Antibody Fv variants against bacterial acylphosphatase

Target, a bacterial acylphosphatase: MAVKSYKAVIKGIVQGVNFRNFTKLEADRIGIKGYVRNTADGHVEAFLEGEEDLIREIVSIVHTGPLHSTVNEVKLYEQKNLSNFKDFKVIR

Starting Fv, with the heavy and light chains each numbered sequentially: VH: EVTLKESGPALVKPTQTLTLTCTFSGFSLSTSRVGAGWIRQPPGKALEWLANINEYDNKVYNPSLKNRLTISKDTSKNQVVLTMTNMDPVDTATYYCARVFSLAFGVWGQGTMVTVSS VL: DIQMTQSPSSLSASVGDRVTITCLASEDVYFFLAWYQQKPGKAPKLLIYAASRLASGVPSRFSGSGSGTDYTLTISSLQPEDFATYYCQQVSYIPRTFGGGTKVEIK

Predicted complex (target, then binder):
């Protein structure tokens, strides 16, 4: 499977529920690189880079979400170019 | 081999609360990172998703039934439990529990038929 | 809610035929689509997950394909044990909606 890069926009009750730390914990466990942040319009945005099977795994996990979250949808945008992230970070 | 078995009443009167139990065999809910869900199928009709519970105890419900459903885990009994309030004859269906795999349902119980009538 | 439209609703085919079942989603489901087989009086069985991934123990004559809104289950050479009703399910959105089913009958 090729290394791919995706932007995920995660909508629902996803801010203030430890979603970013949940995502980092799972990304580190799986070996996905990128970052996760809260957006001003109330969503969570993640950039996910890794083998396509691993990306499918992390996206399945974020659909479920941590306790107290509700994930209504996850929109995925495949990126044309790799960003070559070195690790996975939580950003402001 | 992992198996799931639904248990509960076969007959329920309208307005009563239904409680269904899904018992897992062949692995442990307390030591496994496993989600579970419930699905129903009215006689001769398509499948309808009811609820999921994930390995972190986060719960999601079908919005059309959200005020009537409660899903929980009882890891000491290796069970997942569904409660559905205010039963009506239109809720007559076979009820399945299933183990979640990649958001899909990878292992299903045999199902239990629940009839709602006076 | 995402609508899942399966076609055809039923079909008849002979052993050895190539069978194709389609599932059309009302919105992009981002490869989060599953296929199930259900025989009369039995629980559904997972065949395909993530649009194209074969579930454990499922014969290689089953395959899934598609992206966006259009998804296909293919049985490359129909066997007598394959007569059943087949369901797709999208798992990208809440509620997790199923298609209406496709009944496959052996001639």
């Amino acid at each position: 499977m090729a290394v791919k890069s995706y932007k995920a926009v995660i909508k629902g009750i996803v801010q203030g529920v430890n979603f970013r730390n949940f995502t980092k914990l799972e990304a580190d466990r799986i070996g996905i690189k990128g970052y996760v942040r809260n957006t001003a319009d109330g969503h969570v945005e993640a950039f996910l880079e890794g083998e396509e099977d691993l990306i499918r795994e992390i996206v399945s996990i974020v659909h479920t979400g941590p306790l107290h979250s509700t994930v209504n949808e996850v929109k995925l945008y495949e990126q044309k170019n790799l960003s070559n992230f070195k690790d996975f970070k939580v950003i402001r | 081999e992992v198996t799931l078995k639904e248990s509960g009443p076969a007959l329920v009167k309208p307005t009563q609360t239904l409680t269904l139990t899904c018992t897992f065999s062949g692995f442990s809910l307390s030591t496994s990172r496993v989600g579970a869900g419930w699905i129903r199928q009215p006689p001769g009709k398509a499948l309808e998703w009811l609820a999921n519970i994930n390995e972190y105890d986060n719960k999601v419900y079908n919005p059309s039934l959200k005020n009537r459903l409660t899903i929980s885990k009882d890891t000491s009994k290796n069970q997942v439990v569904l409660t559905m309030t205010n039963m009506d004859p239109v809720d007559t269906a076979t009820y399945y529990c299933a183990r979640v795999f990649s958001l899909a349902f990878g292992v299903w119980g045999q199902g239990t038929m629940v009839t709602v009538s006076s | 809610d995402i609508q899942m439209t399966q076609s055809p609703s039923s079909l008849s085919a002979s052993v050895g035929d190539r069978v194709t079942i389609t599932c059309l989603a009302s919105e992009d489901v981002y490869f989060f689509l599953a296929w199930y087989q259900q025989k009369p009086g039995k629980a559904p069985k997972l065949l395909i997950y993530a649009a194209s991934r074969l579930a454990s123990g499922v014969p290689s004559r089953f395959s899934g394909s598609g992206s966006g809104t259009d998804y296909t289950l293919t049985i490359s050479s129909l066997q007598p044990e394959d007569f059943a009703t087949y369901y797709c399910q999208q798992v990208s959105y809440i509620p997790r909606t199923f298609g209406g089913g496709t009944k496959v009958e052996i001639k």

All complexes described here were modelled, and all binding outcomes were predicted from them rather than measured.

1. The starting Fv served as the first template, the design on which a mutation was made and against which it was judged. Heavy Arg33Glu reversed a charge in CDR-H1, where the arginine formed a salt bridge with target Glu26 and lay near the like charge of target Arg29. The candidate underperformed in silico and was set aside. It could not be placed on the target with confidence, but trading attraction to Glu26 for repulsion probably cost more than any relief near Arg29.

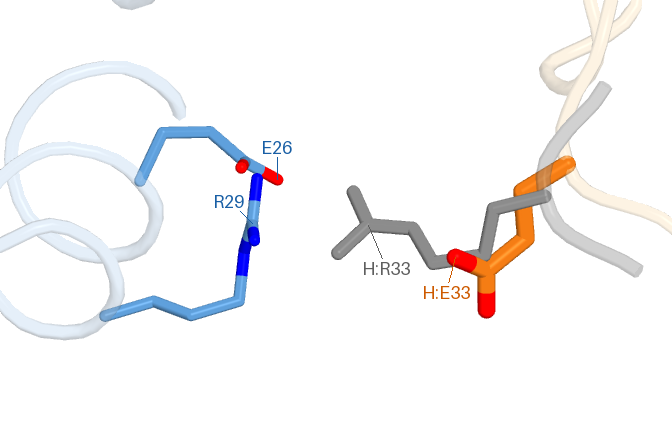
Heavy Arg33Glu beside target Glu26 and Arg29, with the old side chain in gray, the new one in orange and target residues in blue. Here and below, any dashes link polar atoms that lie close in one sampled model; a bond that most other predictions lack is treated as absent in the text.

2. Light Ser92Arg put a long, positive side chain into CDR-L3, at a residue whose backbone hydrogen-bonded to target His63. Predicted affinity decreased, and the serine stayed. No reliable binding geometry emerged. Arginine may have been too large for a position so close to the target helix.

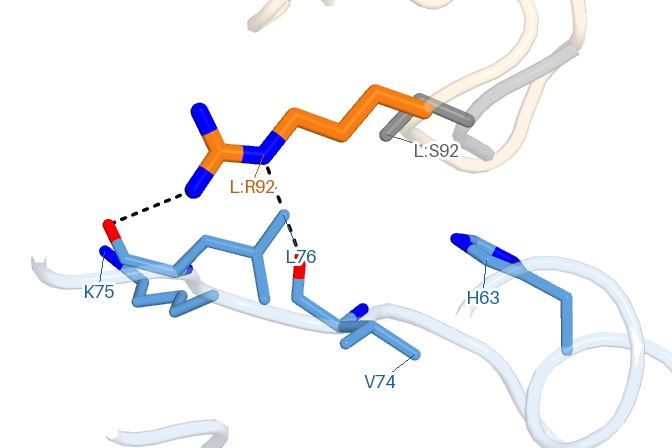
Light Ser92Arg with target His63, Val74, Lys75 and Leu76.

3. Also in CDR-L3, light Arg96Ser shortened and neutralized a side chain that only grazed target His63. The mutation was predicted to be damaging and was dropped. The modelled complex was uncertain, and so faint an original contact did not explain the loss. The arginine may have helped to hold the neighbouring antibody loops in shape.

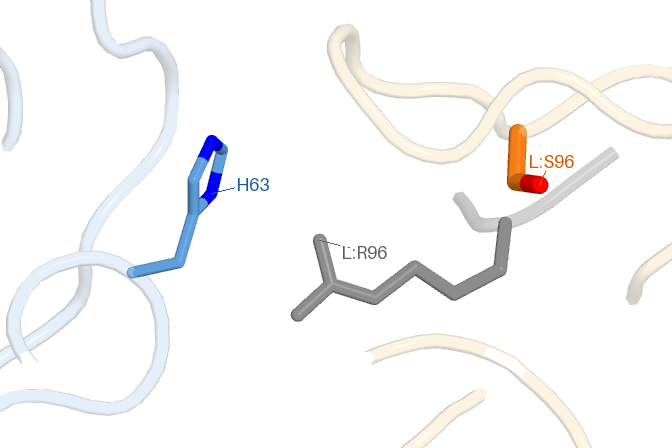
Light Arg96Ser next to target His63.

4. Heavy Asn54Phe replaced a polar amide in CDR-H2 with an aromatic ring. The asparagine rested against target Thr64, at the end of the helix, and hydrogen-bonded to the backbone of target Gly65. The candidate outperformed the template in silico by a wide margin and took its place. Phe54 still lay against Thr64 but gave up the bond to Gly65. Heavy Tyr56 also lost its hydrogen bond to target Glu26, while heavy Asn58 lost its bond to the backbone of target Pro66 and its contact with target Leu67. These changes alone did not account for the gain. A plausible reason was that the ring covered Thr64 with more nonpolar surface and was easier to strip of water than an amide.

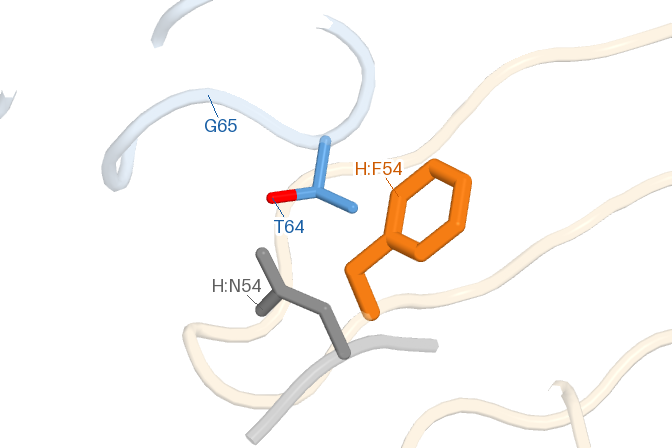
Heavy Asn54Phe with target Thr64 and Gly65.

5. On the template carrying heavy Phe54, light Ser52Asp added a negative charge to CDR-L2, where the serine made only glancing contact with target Arg56. The modelled interaction got stronger, and the mutation was carried forward. Asp52 formed a salt bridge with Arg56, and elsewhere light Tyr93 gained a hydrogen bond to target Lys75. Charge pairing was the likely benefit, especially as light Arg53 had placed another positive charge close to Arg56 in the starting complex.

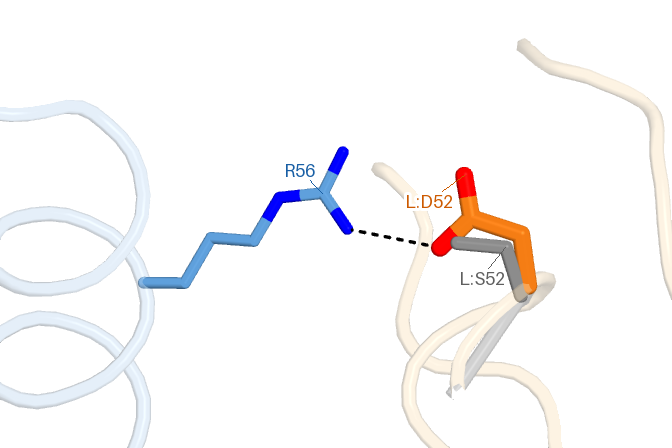
Light Ser52Asp next to target Arg56.

6. With heavy Phe54 and light Asp52 in place, heavy Leu103Arg introduced a charge into CDR-H3. The leucine sat against Ser60 and His63 on the target helix. The result was a large predicted loss, so the template was unchanged. The candidate had no dependable placement on the target. Arginine was probably too long for this spot, and its charge would have been costly to bury.

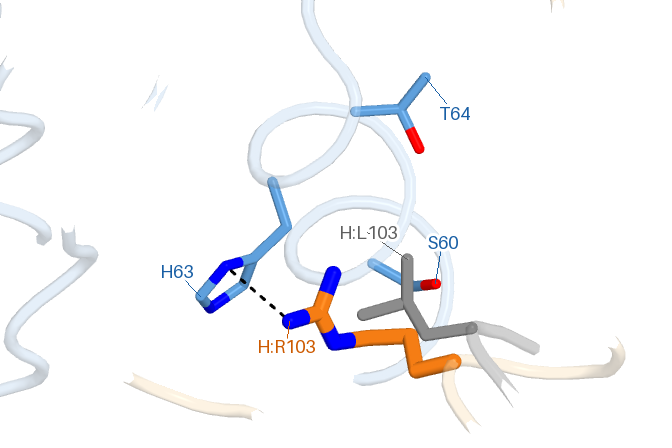
Heavy Leu103Arg with target Ser60, His63 and Thr64.

7. Heavy Ser102Arg put arginine at the adjacent CDR-H3 position, where the serine just brushed target Ser60. It was predicted to be tolerated, with no clear advantage, and was not adopted. Arg102 reached target Glu57 without forming a salt bridge, and heavy Asn58 regained its bond to the backbone of target Pro66. Meanwhile, target Lys75 lost its salt bridge with light Glu27 and its hydrogen bond with light Tyr93. These shifts may have cancelled out, or each may have mattered little.

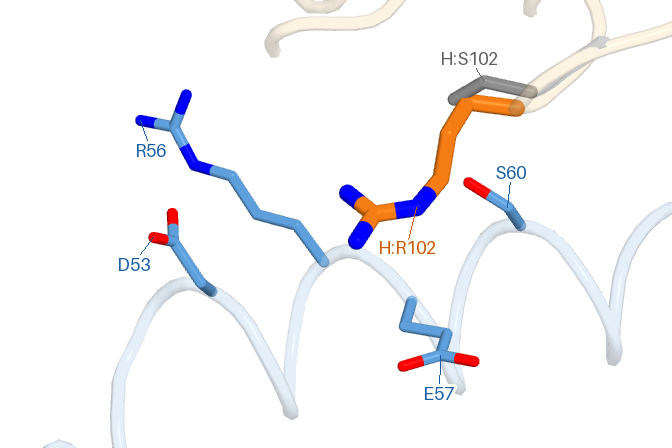
Heavy Ser102Arg with target Asp53, Arg56, Glu57 and Ser60.

8. Heavy Leu103Trp kept the hydrophobic character of the residue lying against target Ser60 and His63 but made it much bulkier. Predicted affinity decreased sharply, and the leucine was retained. The complex was too uncertain for new contacts to be read. Together with the arginine result, this suggested a tight space in which size and shape mattered, and hydrophobicity alone was not enough.

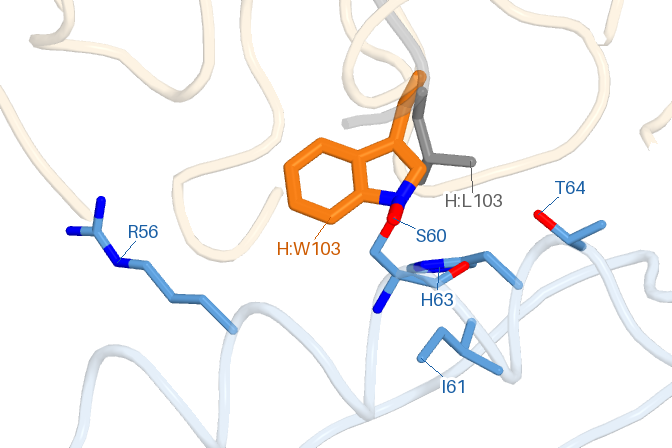
Heavy Leu103Trp with target Arg56, Ser60, Ile61, His63 and Thr64.

9. Heavy Asn58Glu exchanged a CDR-H2 amide for a longer, acidic side chain. In this template the asparagine hydrogen-bonded to the backbone of target Thr64 and Ser69 and nestled against Gly65 and Pro66 in the target loop. The candidate underperformed badly in silico and was discarded. No trustworthy bound arrangement was found. Asparagine can both donate and accept hydrogen bonds, whereas charged glutamate can only accept them, so it was probably a poor match for the loop's backbone carbonyls.

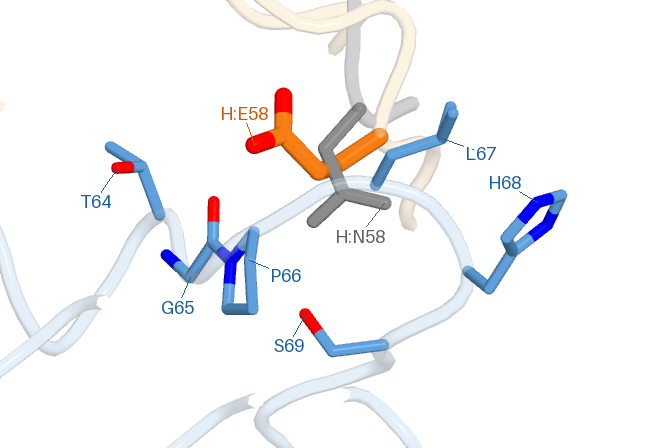
Heavy Asn58Glu beside the target segment from Thr64 to Ser69.

10. Light Ser92Asn placed a short amide at the CDR-L3 position that had bonded to target His63 through its own backbone. The mutation was predicted to be advantageous and joined heavy Phe54 and light Asp52 in the template. Asn92 hydrogen-bonded to His63 and to the backbone of target Val74, linking the helix and the neighbouring strand. Heavy Asn58 also gained bonds to target Ser69 and the backbone of target Pro66. Asparagine seemed long enough to span a gap that serine could not, without the bulk and charge of arginine.

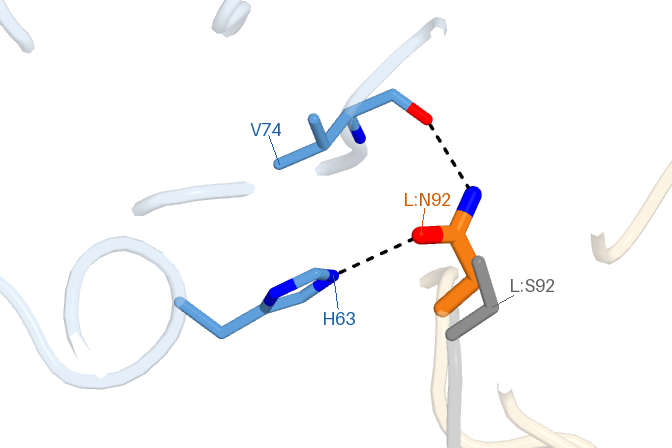
Light Ser92Asn with target His63 and Val74.

11. Heavy Asn58His substituted an imidazole ring for the amide. By now the asparagine bonded to the backbone of target Thr64, Gly65, Pro66 and Ser69 and to the Ser69 side chain, and it lay against target Pro66 and Leu67. The modelled interaction got much weaker, and the template stood. His58 kept only a hydrogen bond to the Thr64 backbone and some packing against that residue. Although histidine can also donate and accept hydrogen bonds, its ring apparently could not reproduce the amide's fit to the loop.

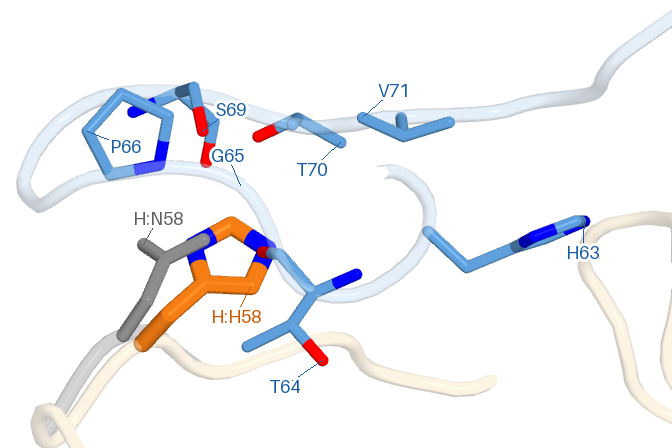
Heavy Asn58His with target His63, Thr64, Gly65, Pro66, Ser69, Thr70 and Val71.

12. Heavy Ser102Ala removed the hydroxyl from the CDR-H3 serine that skimmed target Ser60. Predicted affinity was essentially unchanged, and the template kept its serine. Ala102 made no lasting contact with the target, which suggested that the hydroxyl had contributed little.

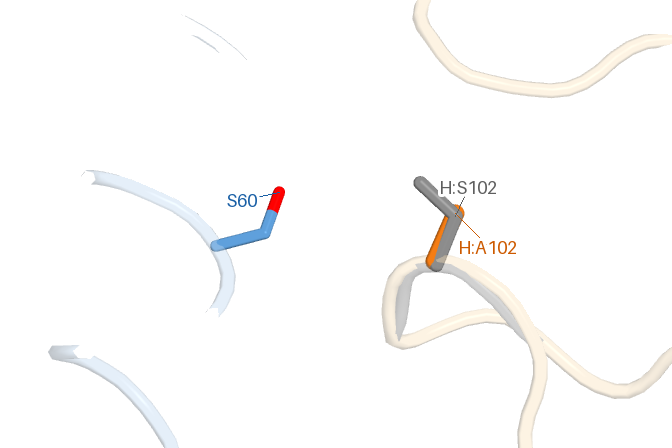
Heavy Ser102Ala near target Ser60.

13. Heavy Ser102Thr preserved the hydroxyl and added a methyl branch at the same marginal contact with target Ser60. The candidate performed on a par with the template in silico and was not taken further. Thr102 had no consistent partner on the target. With arginine, alanine and threonine all tolerated, this side chain probably pointed away from the closely packed part of the interface.

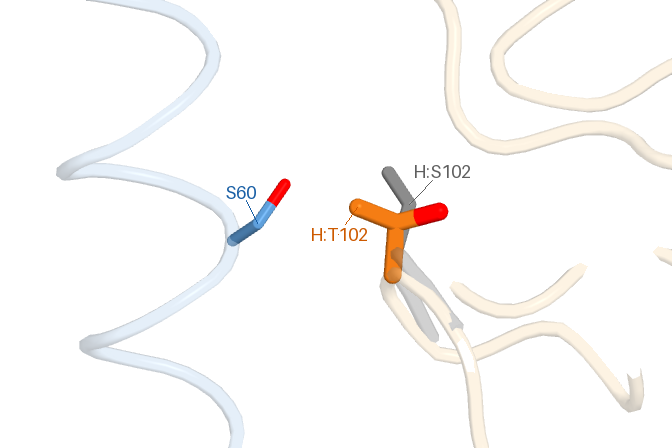
Heavy Ser102Thr near target Ser60.

14. Light Phe32Leu swapped an aromatic ring in CDR-L1 for a smaller aliphatic group. The phenylalanine covered Val59, Ser60 and His63 on the target helix. There was no clear predicted gain or loss, and the phenylalanine remained. Leu32 only just reached those residues, but neighbouring light Phe31 now pressed against Val59. That added contact may have compensated for the looser fit.

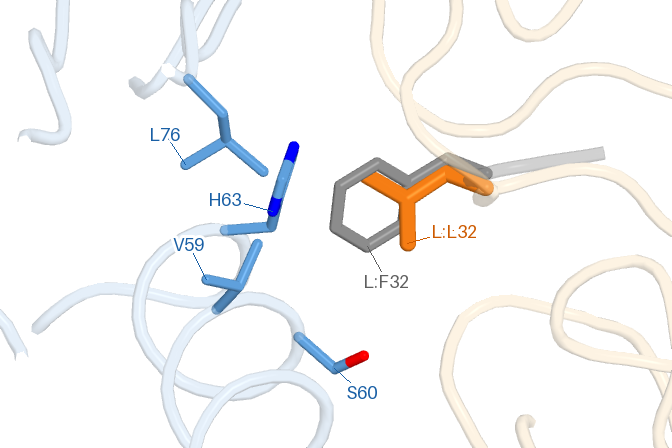
Light Phe32Leu with target Val59, Ser60, His63 and Leu76.

15. Light Tyr93Phe deleted the hydroxyl of a CDR-L3 tyrosine that leaned on Glu73 and hydrogen-bonded to Lys75 in the target strand. The modelled interaction stayed about as strong, leaving the template as it was. Phe93 kept the Glu73 contact but lost the hydrogen bond. The salt bridge from light Glu27 to target Lys75 also disappeared, as did the bond from heavy Asn58 to the backbone of target Gly65. As with heavy Ser102Arg, these polar contacts to Lys75 appeared dispensable, perhaps because water could replace them.

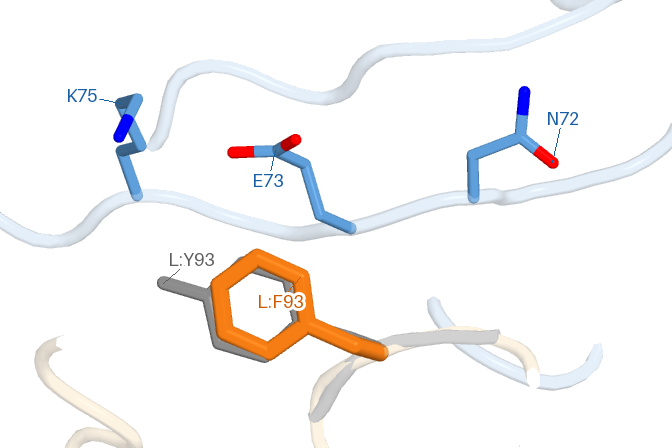
Light Tyr93Phe with target Asn72, Glu73 and Lys75.

16. Heavy Phe54Lys put a flexible, charged side chain in place of the CDR-H2 ring resting on target Thr64. Predicted affinity decreased, and the phenylalanine was kept. Lys54 made only slight contact with target His63 and Thr64. Heavy Asn58 lost its bonds to the backbone of target Thr64 and Gly65 and its contact with target Leu67, although light Phe31 gained contact with target Val59. Since both asparagine and lysine ranked below phenylalanine, this position probably benefited from a broad nonpolar face.

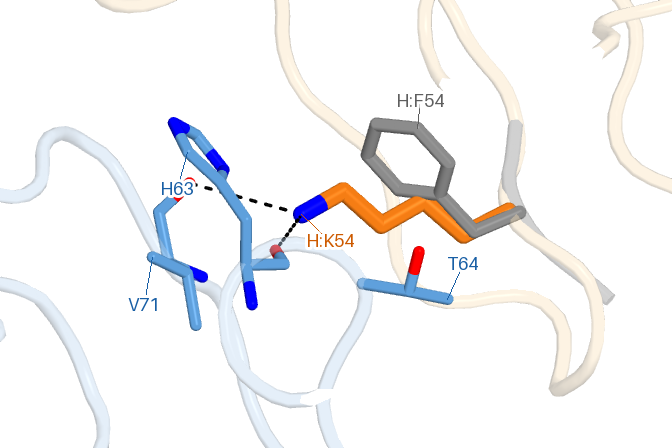
Heavy Phe54Lys with target His63, Thr64 and Val71, the template superimposed on the candidate's pose.

17. Light Tyr30Asp replaced a CDR-L1 aromatic with a short acid. The tyrosine lay across Lys75 and Leu76 of the target strand. The mutation was predicted to be highly damaging and was rejected. Asp30 still touched Leu76 but lost the contact with Lys75 and formed no salt bridge to it. Across the interface, heavy Asn58 lost its bonds to the target's Pro66 backbone and Ser69 side chain, along with its contact with target Leu67. The ring's cover of the lysine's hydrocarbon stem was probably worth more than an opposite charge nearby.

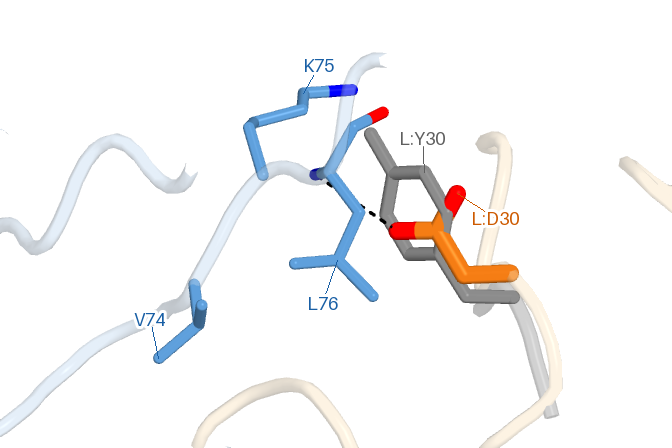
Light Tyr30Asp with target Val74, Lys75 and Leu76.

The best design of the series combined heavy Asn54Phe, light Ser52Asp and light Ser92Asn, and it far outperformed the starting Fv in silico. Its complex was modelled with confidence.

Final Fv: VH: EVTLKESGPALVKPTQTLTLTCTFSGFSLSTSRVGAGWIRQPPGKALEWLANIFEYDNKVYNPSLKNRLTISKDTSKNQVVLTMTNMDPVDTATYYCARVFSLAFGVWGQGTMVTVSS VL: DIQMTQSPSSLSASVGDRVTITCLASEDVYFFLAWYQQKPGKAPKLLIYAADRLASGVPSRFSGSGSGTDYTLTISSLQPEDFATYYCQQVNYIPRTFGGGTKVEIK

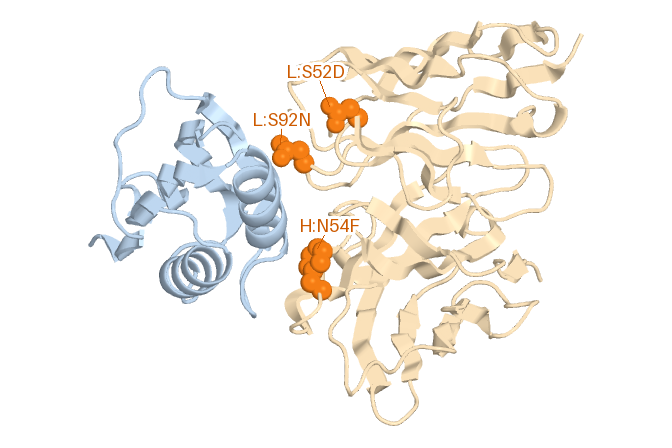
The whole final complex, with the target in pale blue, the Fv in pale orange and the side chains that differ from the start as orange spheres.

Overall, the predictions favored a binder that followed the target's helix, loop and strand from Asp53 to Leu76 with well-fitted nonpolar side chains. These were phenylalanine at heavy 54 over target Thr64, leucine at heavy 103 against target Ser60 and His63, and tyrosine at light 30 across target Lys75 and Leu76. Among polar groups they favored short amides, with heavy Asn58 holding the backbone of the target loop and light Asn92 bridging target His63 and Val74. An acid at light 52 complemented target Arg56.

There was latitude at heavy 102, while light 32 accepted leucine and light 93 accepted phenylalanine, though none of these changes brought a predicted gain. The predictions argued against long or bulky residues at heavy 103, arginine at light 92, lysine at heavy 54, aspartate at light 30, and glutamate or histidine at heavy 58. They also favored keeping heavy Arg33 and light Arg96. Neither was among the main contacts of the final complex, but the replacement tried at each lowered the predicted affinity of the starting Fv.